Student: What is the target?

Tutor: It is FeoA from Gammaproteobacteria, a small protein of the bacterial ferrous iron transport system. The binder is an antibody Fv.

Student: These are the starting sequences, numbered sequentially along each chain rather than by an antibody scheme.

Target: MTQTASLWNVTKGGKATVQSFVGISAIYLQRMREIGIDVGAEIICVNRPPFSAPRQFQICDGVFSLDKSIASSIQVSYA

Starting binder: VH: QVQLVQSGAEVKKPGASVKVSCKASGYDITNHYIHWVRQAPGQGLEWMGEIFVFTGSTNYNEKFNTRVTMTRDTSTSTVYMELSSLRSEDTAVYYCVLAILSESGLLFEYWGQGTTVTVSS VL: DIQLTQSPSFLSASVGDRVTITCSASTSVIDVEWYQQKPGKAPKLLIYTTDNLQSGVPSRFSGSGSGTEFTLTISSLQPEDFATYYCHQESESSHTFGQGTKLEIK

The predicted pose of the binder on its target:
């Protein structure tokens, strides 16, 4: 059974696979695809600072900071 | 240099309201959350809620949901926390909090100097 | 609501001691932060995301744990470490702090 969650809530060190996007503009979605964020991509949470600061994720060979609104728009699975 | 400067101490009677301001300087807070945390004398810390400065969207601790209102003025880089129907238990120091993650991944966490609100009959 | 219970609530220790403070959550949490607070001052972040040392914090501070149990360790207590310590968690935009642990000189 696959659990689905928001990318925002993935634990540090957690590995997740992108399932879908919710409430994101086509332009921003294209930008995310350009850095490797698309359905089927594997993302690792690297850093989770408190007080809703942006969180960091490893995607392919890069580390990217995603703010709460963006990371919350990305639904992922892990199992 | 980033600073959060809060309004001065307040003395209130039960049933009144208080509005505390938090002005940010040295950084554009538009795409950031400002949080409010309070601390009663001799007690621990209590999170009250957050506001996203750009939209004004808020998320409140359920304990305060009917009594707290957070607003902002983007033109002055200031956020506000208003607490109504004050009780003696609301006597506390109120802090605003901002957390920033730099492009290099370095965390900066800023707290205002605190605003003492005293509620007494 | 997630409750964080710190143990001990009060601790008396000597300079040079190794100190361990625990934070127990009423249900599993993703991670915790640790704060130090001195009288009349705002809290200062020491550890975030369970085990990341904040910039400018001495390496004698460390954090560990997962699930419902987390610890802050001070490997060799210094005079400036006498303060109150709080754990903190952030879950689905809800924040909880532990009740605090006051660390005093023996």
């Amino acid at each position: 059974m696959t659990q689905t969650a928001s990318l925002w809530n993935v634990t540090k060190g957690g590995k997740a696979t992108v399932q879908s996007f919710v409430g994101i503009s086509a332009i921003y979605l294209q930008r995310m695809r350009e850095i490797g964020i698309d359905v089927g991509a594997e993302i690792i949470c690297v850093n989770r600072p408190p007080f809703s600061a942006p969180r960091q994720f490893q995607i392919c060979d890069g580390v990217f900071s995603l703010d709460k609104s963006i990371a919350s728009s990305i639904q992922v699975s892990y199992a | 240099q980033v600073q959060l400067v809060q309004s001065g101490a307040e003395v209130k009677k039960p049933g009144a309201s208080v509005k505390v301001s938090c002005k940010a300087s040295g950084y554009d807070i538009t795409n950031h959350y400002i949080h409010w945390v309070r601390q009663a004398p001799g007690q621990g810390l209590e999170w009250m809620g957050e506001i996203f400065v750009f939209t004004g969207s808020t998320n409140y601790n359920e304990k305060f949901n009917t009594r707290v209102t957070m607003t902002r003025d983007t033109s002055t880089s200031t956020v506000y926390m208003e607490l109504s129907s004050l009780r003696s238990e609301d006597t506390a120091v109120y802090y605003c909090v901002l957390a920033i993650l730099s492009e290099s991944g370095l965390l900066f966490e800023y707290w205002g100097q605190g605003t003492t609100v005293t509620v007494s009959s | 609501d997630i409750q964080l219970t710190q143990s001990p609530s009060f601790l008396s220790a000597s300079v040079g001691d190794r100190v361990t403070i625990t934070c127990s959550a009423s249900t599993s949490v993703i991670d915790v932060e640790w704060y130090q607070q001195k009288p009349g001052k705002a809290p200062k972040l020491l550890i975030y995301t369970t085990d990341n040392l904040q910039s400018g914090v001495p390496s004698r501070f460390s954090g560990s744990g997962s699930g419902t149990e987390f610890t802050l360790t001070i490997s060799s207590l210094q005079p400036e470490d006498f303060a109150t310590y709080y754990c903190h968690q952030e879950s689905e935009s809800s924040h909880t702090f532990g009740q605090g642990t006051k660390l005093e000189i023996k």

Where is the site?

Tutor: It centers on the target's stretch from Asn47 to Gln56, mostly loop, flanked by Asn9, Thr11, Lys12 and Lys68. Binder residues always carry a heavy-chain or light-chain label here; the rest are the target's. Every structure and effect is predicted, and none is measured.

Student: Does light-chain S93T weaken the predicted interaction?

Tutor: No, it tightens. The serine hydrogen-bonds to Lys68, while threonine makes no lasting target contact, so the contacts don't explain the gain. This mutant becomes the incumbent, the best so far, on which the next is built.

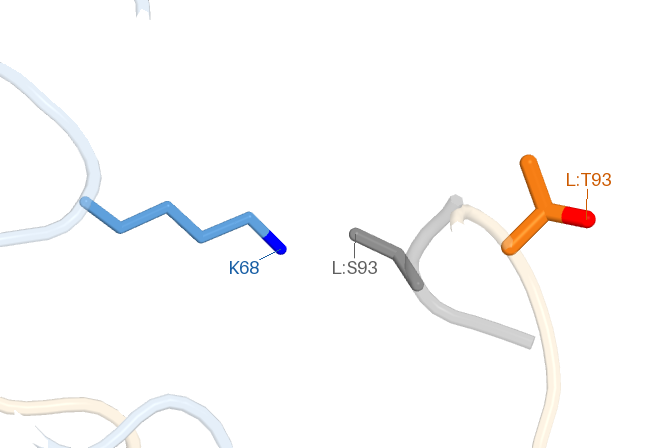
Light-chain S93T near target Lys68, with the old side chain gray, the new one orange and target residues blue. Only one of the repeated predictions is pictured each time, with dashes for its possible hydrogen bonds; the description keeps to bonds found in a majority of the models.

Student: If heavy-chain A99K were made, would binding suffer?

Tutor: Yes, badly, by prediction. The alanine in CDR-H3 grazes Pro50, Phe51 and Ala53, and with lysine no reliable pose emerges. A long, positive side chain probably cannot fit so close to the loop.

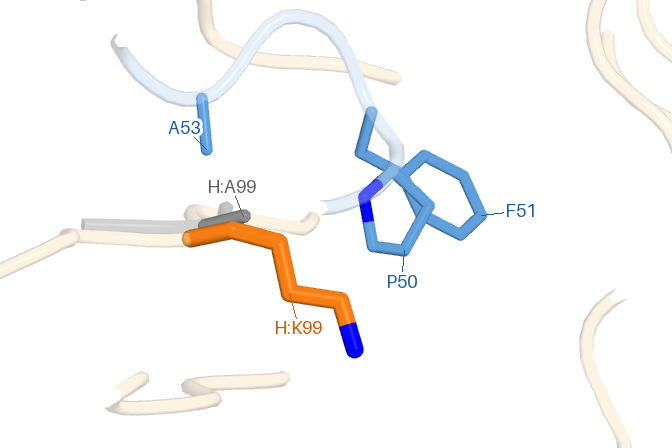
Heavy-chain A99K beside target Pro50, Phe51 and Ala53.

Student: Tighter or looser after heavy-chain I100F with light-chain H95R?

Tutor: Looser, as modelled. The new phenylalanine brushes Ala53 and Pro54, where isoleucine had no steady contact. The arginine gives up histidine's packing on Phe51 for a hydrogen bond to Ser52, and brings positive charge near Lys68. Repulsion and lost packing are plausible causes, but neither swap is tested alone.

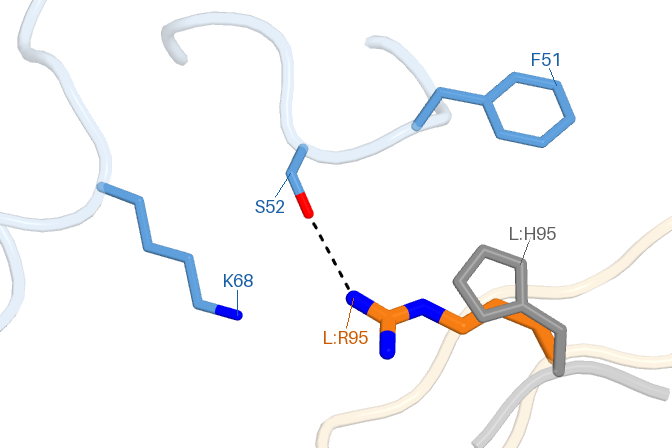
Light-chain H95R with target Phe51, Ser52 and Lys68.

Student: True or false: relative to the incumbent, light-chain Y48F would favor binding.

Tutor: False; it is predicted to disfavor it. This framework tyrosine rests against Pro49 and Pro50, whereas phenylalanine keeps only Pro50. Light-chain Glu90 also slips off Pro50. The hydroxyl may help the ring cover both prolines.

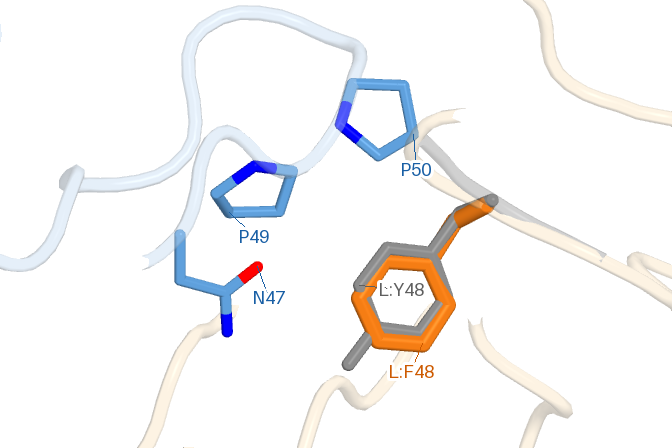
Light-chain Y48F near target Asn47, Pro49 and Pro50.

Student: Will light-chain E90R let the binder engage more strongly?

Tutor: No, far less strongly in the prediction. This CDR-L3 glutamate lies against Pro50, hydrogen-bonds to the Phe51 backbone and forms a salt bridge with Arg55. The mutant has no dependable pose, probably because attraction to Arg55 turns into repulsion.

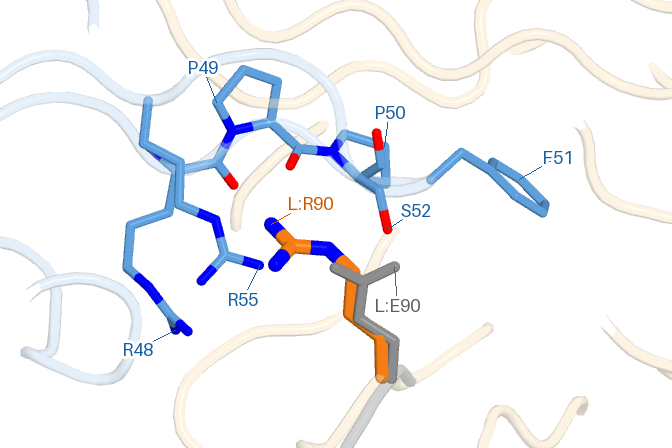
Light-chain E90R laid onto the earlier design's pose, with target Pro50, Phe51 and Arg55.

Student: Does heavy-chain A99D with heavy-chain E109P weaken the interaction?

Tutor: No, it is computed to be essentially unaffected. Aspartate settles against Phe51, which alanine only grazed, while proline loses glutamate's contact with that ring. Heavy-chain Glu103 gains a backbone hydrogen bond to Gln56. Gains and losses may cancel, and the incumbent stays.

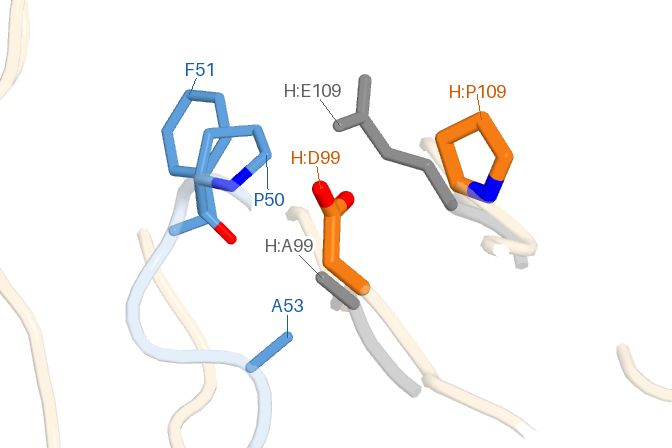
Heavy-chain A99D and E109P around target Pro50, Phe51 and Ala53.

Student: With heavy-chain V97M and L101Q, would binding suffer?

Tutor: Yes, the predicted loss is large. Glutamine keeps leucine's contacts with Pro49 and Gln56, and adds hydrogen bonds to Gln56 and the Pro54 backbone. Methionine touches Phe51 as valine did, but heavy-chain Val37, Glu109 and Trp111 all lose that ring. The longer methionine may push Phe51 out of its pocket, though the pairing leaves the blame uncertain.

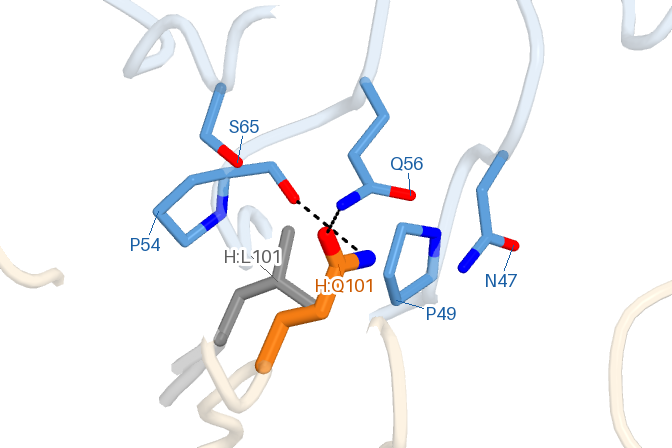
Heavy-chain L101Q with target Pro49, Pro54 and Gln56.

Student: Tighter or looser after light-chain N52D and E92T?

Tutor: Tighter, by prediction. In CDR-L2, aspartate turns asparagine's hydrogen bond with Lys12 into a salt bridge. In CDR-L3, threonine keeps glutamate's hydrogen bond to Asn9 and adds one from its backbone to Lys68. Either could be responsible, and both enter the incumbent.

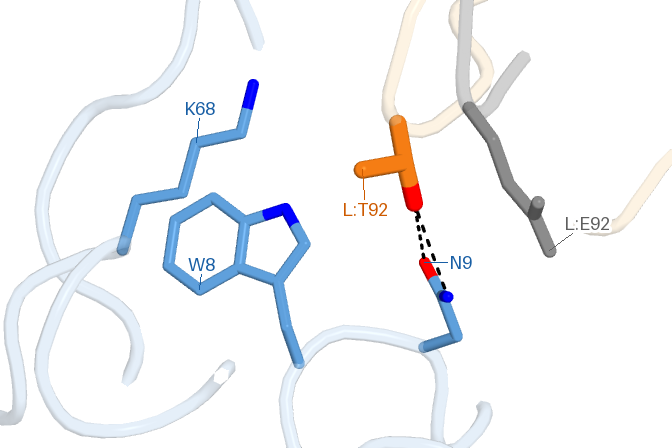
Light-chain E92T near target Trp8, Asn9 and Lys68.

Student: True or false: heavy-chain S102T with light-chain E90N would favor binding.

Tutor: False; the pair is expected to disfavor it. Threonine skims Gln56, as serine did, and also Ser65. Neutral asparagine only brushes Arg55, giving up glutamate's salt bridge, backbone hydrogen bond and Pro50 contact. That looks the likelier cause, though it isn't isolated.

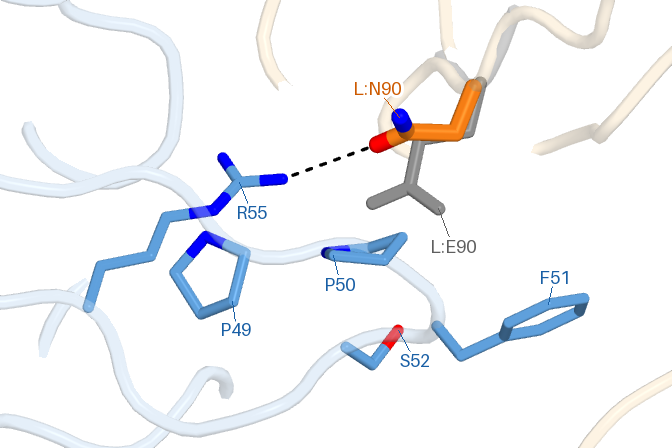
Light-chain E90N with target Pro50, Phe51 and Arg55.

Student: Will heavy-chain F52Y and L107R let the binder engage more strongly?

Tutor: No, much less strongly, as modelled. Tyrosine rests on Ser69, which phenylalanine hardly reached, but arginine abandons leucine's hold on Pro49 and Pro50. Light-chain Ile30 and Thr49 also lose contacts with Arg48. A charged side chain probably suits the greasy prolines poorly, although the tyrosine may share the blame.

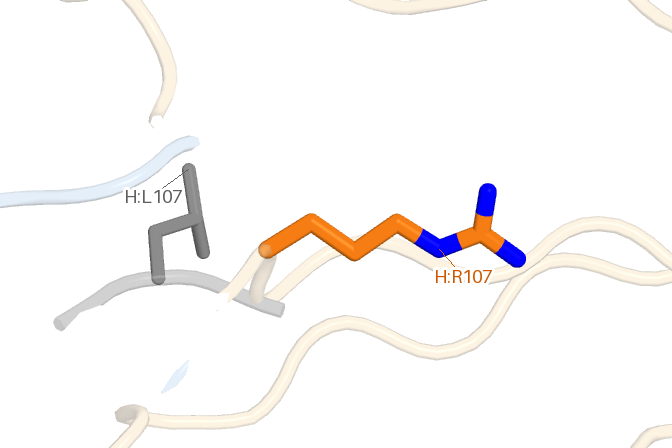
Heavy-chain L107R, with the old binder laid onto the new pose and no target residue close enough to draw.

Student: Does light-chain S91T weaken the interaction?

Tutor: No, the predicted interaction tightens, and this mutant is the new incumbent. Neither side chain touches the target steadily, so contacts offer no explanation. Branched threonine might steady CDR-L3 beside light-chain Glu90, but that is conjecture.

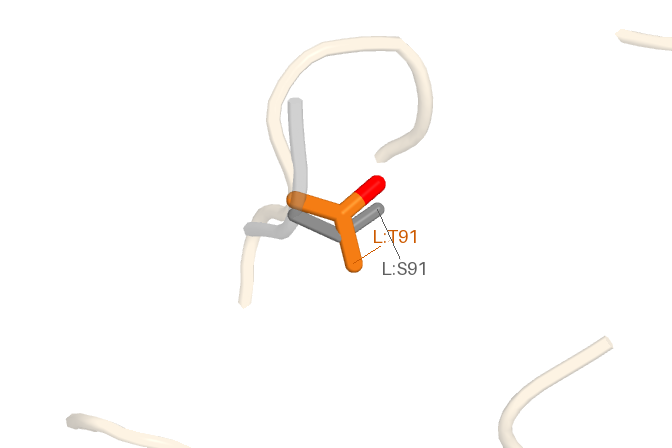
Light-chain S91T, with no target residue close enough to draw.

Student: If heavy-chain H35I were made, would binding suffer?

Tutor: Yes, severely, by prediction. This CDR-H1 histidine both presses on Phe51 and hydrogen-bonds to its backbone. With isoleucine, no trustworthy pose is found. Its side chain cannot make that bond, and its branched shape may fit the pocket poorly.

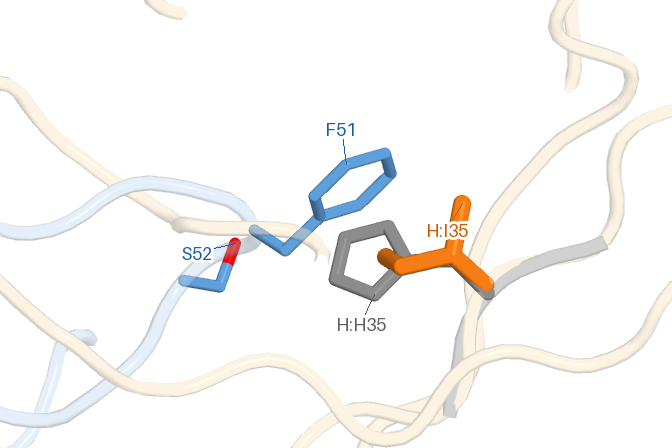
Heavy-chain H35I laid onto the earlier design's pose, with target Phe51 and Ser52.

Student: Tighter or looser after heavy-chain L101M?

Tutor: Neither, really, in the model. Methionine keeps leucine's contacts with Pro49 and Gln56 and trades Pro54 for Asn47, while neighboring backbone groups gain hydrogen bonds to Gln56. Another sizeable hydrophobic side chain seems to serve equally well, so the incumbent stands.

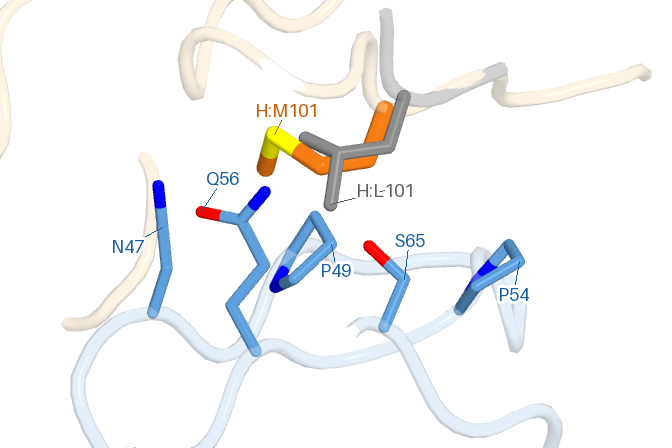
Heavy-chain L101M with target Asn47, Pro49, Pro54 and Gln56.

Student: True or false: heavy-chain L101A with light-chain T49Q would favor binding.

Tutor: False; computed binding falls. Alanine only skims the surface that leucine covered. Glutamine keeps threonine's contacts with Arg48 and adds a hydrogen bond to Asn47, but leaves Lys12, which also loses its salt bridge to light-chain Asp51. Either the thinner packing or the disturbance at Lys12 could account for it.

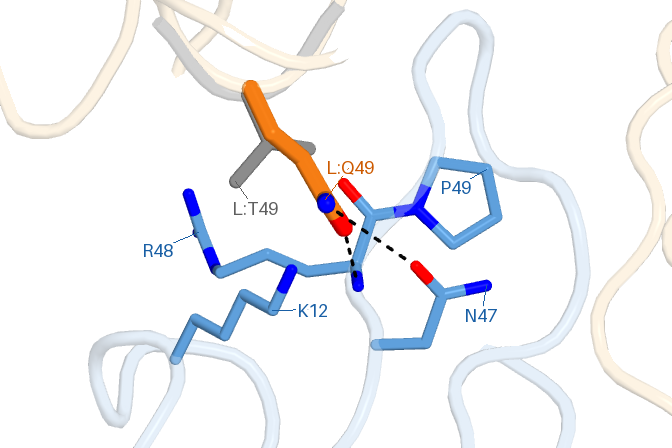
Light-chain T49Q with target Lys12, Asn47, Arg48 and Pro49.

Student: Will light-chain D31L let the binder engage more strongly?

Tutor: No, it is predicted to engage far less strongly. The CDR-L1 aspartate forms a salt bridge with Arg48, which leucine merely grazes. Light-chain Ile30 and Thr49 lose contacts with Arg48 too, and light-chain Asp51 parts from Lys12. That charge pair appears to anchor the surrounding network.

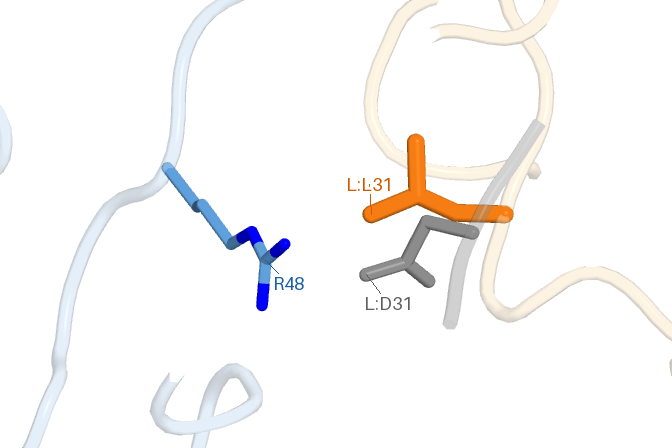
Light-chain D31L beside target Arg48.

Student: Does heavy-chain L107V weaken the interaction?

Tutor: No, the modelled interaction is essentially unaffected. Valine keeps leucine's contact with Pro49 but lets go of Pro50. A smaller hydrophobic residue seems adequate, though the incumbent keeps leucine.

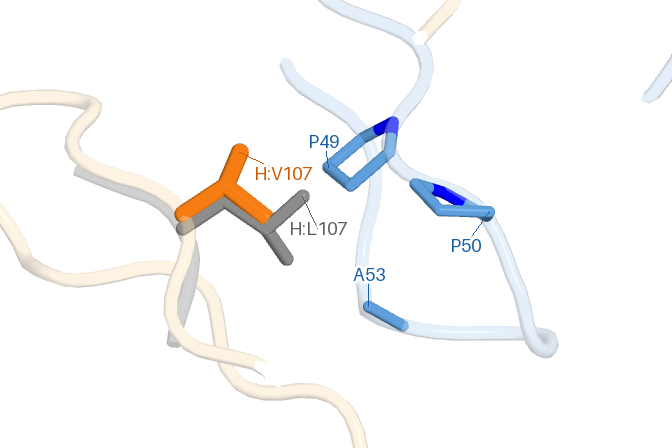
Heavy-chain L107V near target Pro49, Pro50 and Ala53.

Student: If light-chain E90D were made, would binding suffer?

Tutor: Yes, it is expected to. Aspartate keeps the charge but is one carbon shorter, and only brushes Pro50, Phe51 and Arg55, without glutamate's salt bridge or hydrogen bond. Light-chain Thr92 also loses its bonds to Asn9 and Lys68. Reach apparently matters as well as charge.

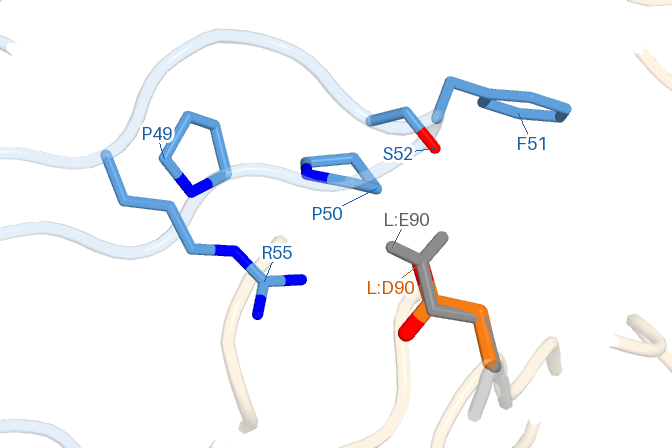
Light-chain E90D with target Pro50, Phe51 and Arg55.

Student: Which design comes out best overall?

Tutor: The one carrying light-chain N52D, S91T, E92T and S93T, with the heavy chain unchanged. It is predicted to bind far better than the start, with a confidently modelled interface.

Final binder: VH: QVQLVQSGAEVKKPGASVKVSCKASGYDITNHYIHWVRQAPGQGLEWMGEIFVFTGSTNYNEKFNTRVTMTRDTSTSTVYMELSSLRSEDTAVYYCVLAILSESGLLFEYWGQGTTVTVSS VL: DIQLTQSPSFLSASVGDRVTITCSASTSVIDVEWYQQKPGKAPKLLIYTTDDLQSGVPSRFSGSGSGTEFTLTISSLQPEDFATYYCHQETTTSHTFGQGTKLEIK

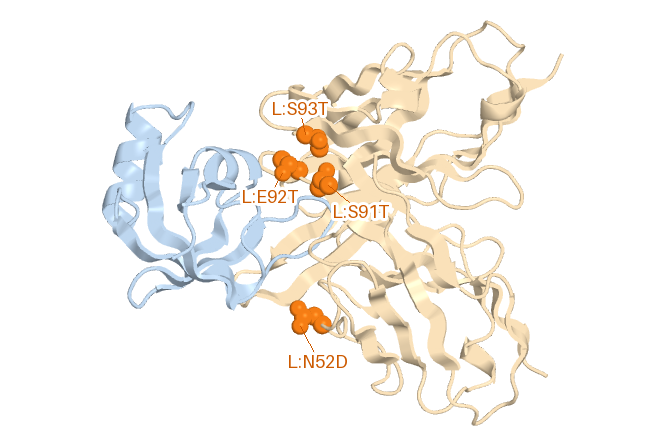
The whole final complex, with the target pale blue, the binder pale orange and side chains that differ from the start as orange spheres.

Student: So what does this target want from a binder?

Tutor: The predictions favor a snug pocket for Phe51, lined by heavy-chain His35, Val37, Val97 and Trp111 and light-chain His95, with heavy-chain His35 also bonding to the target backbone. Over the prolines, they favor light-chain Tyr48 and hydrophobic residues: leucine or methionine at heavy-chain 101, and leucine or valine at heavy-chain 107.

They also favor acids facing the target's positive charges: light-chain Asp31 for Arg48, the full reach of light-chain Glu90 for Arg55, and probably aspartates at light-chain 51 and 52 for Lys12. Threonines do well at light-chain 91 and 93, for unclear reasons, and at 92 in combination with light-chain Asp52.

They disfavor removing or shortening the acids that meet Arg48 and Arg55, and probably crowding the Phe51 pocket. Every mutant that adds lysine or arginine is predicted to bind worse, and new hydrogen bonds do not reliably make up for lost packing.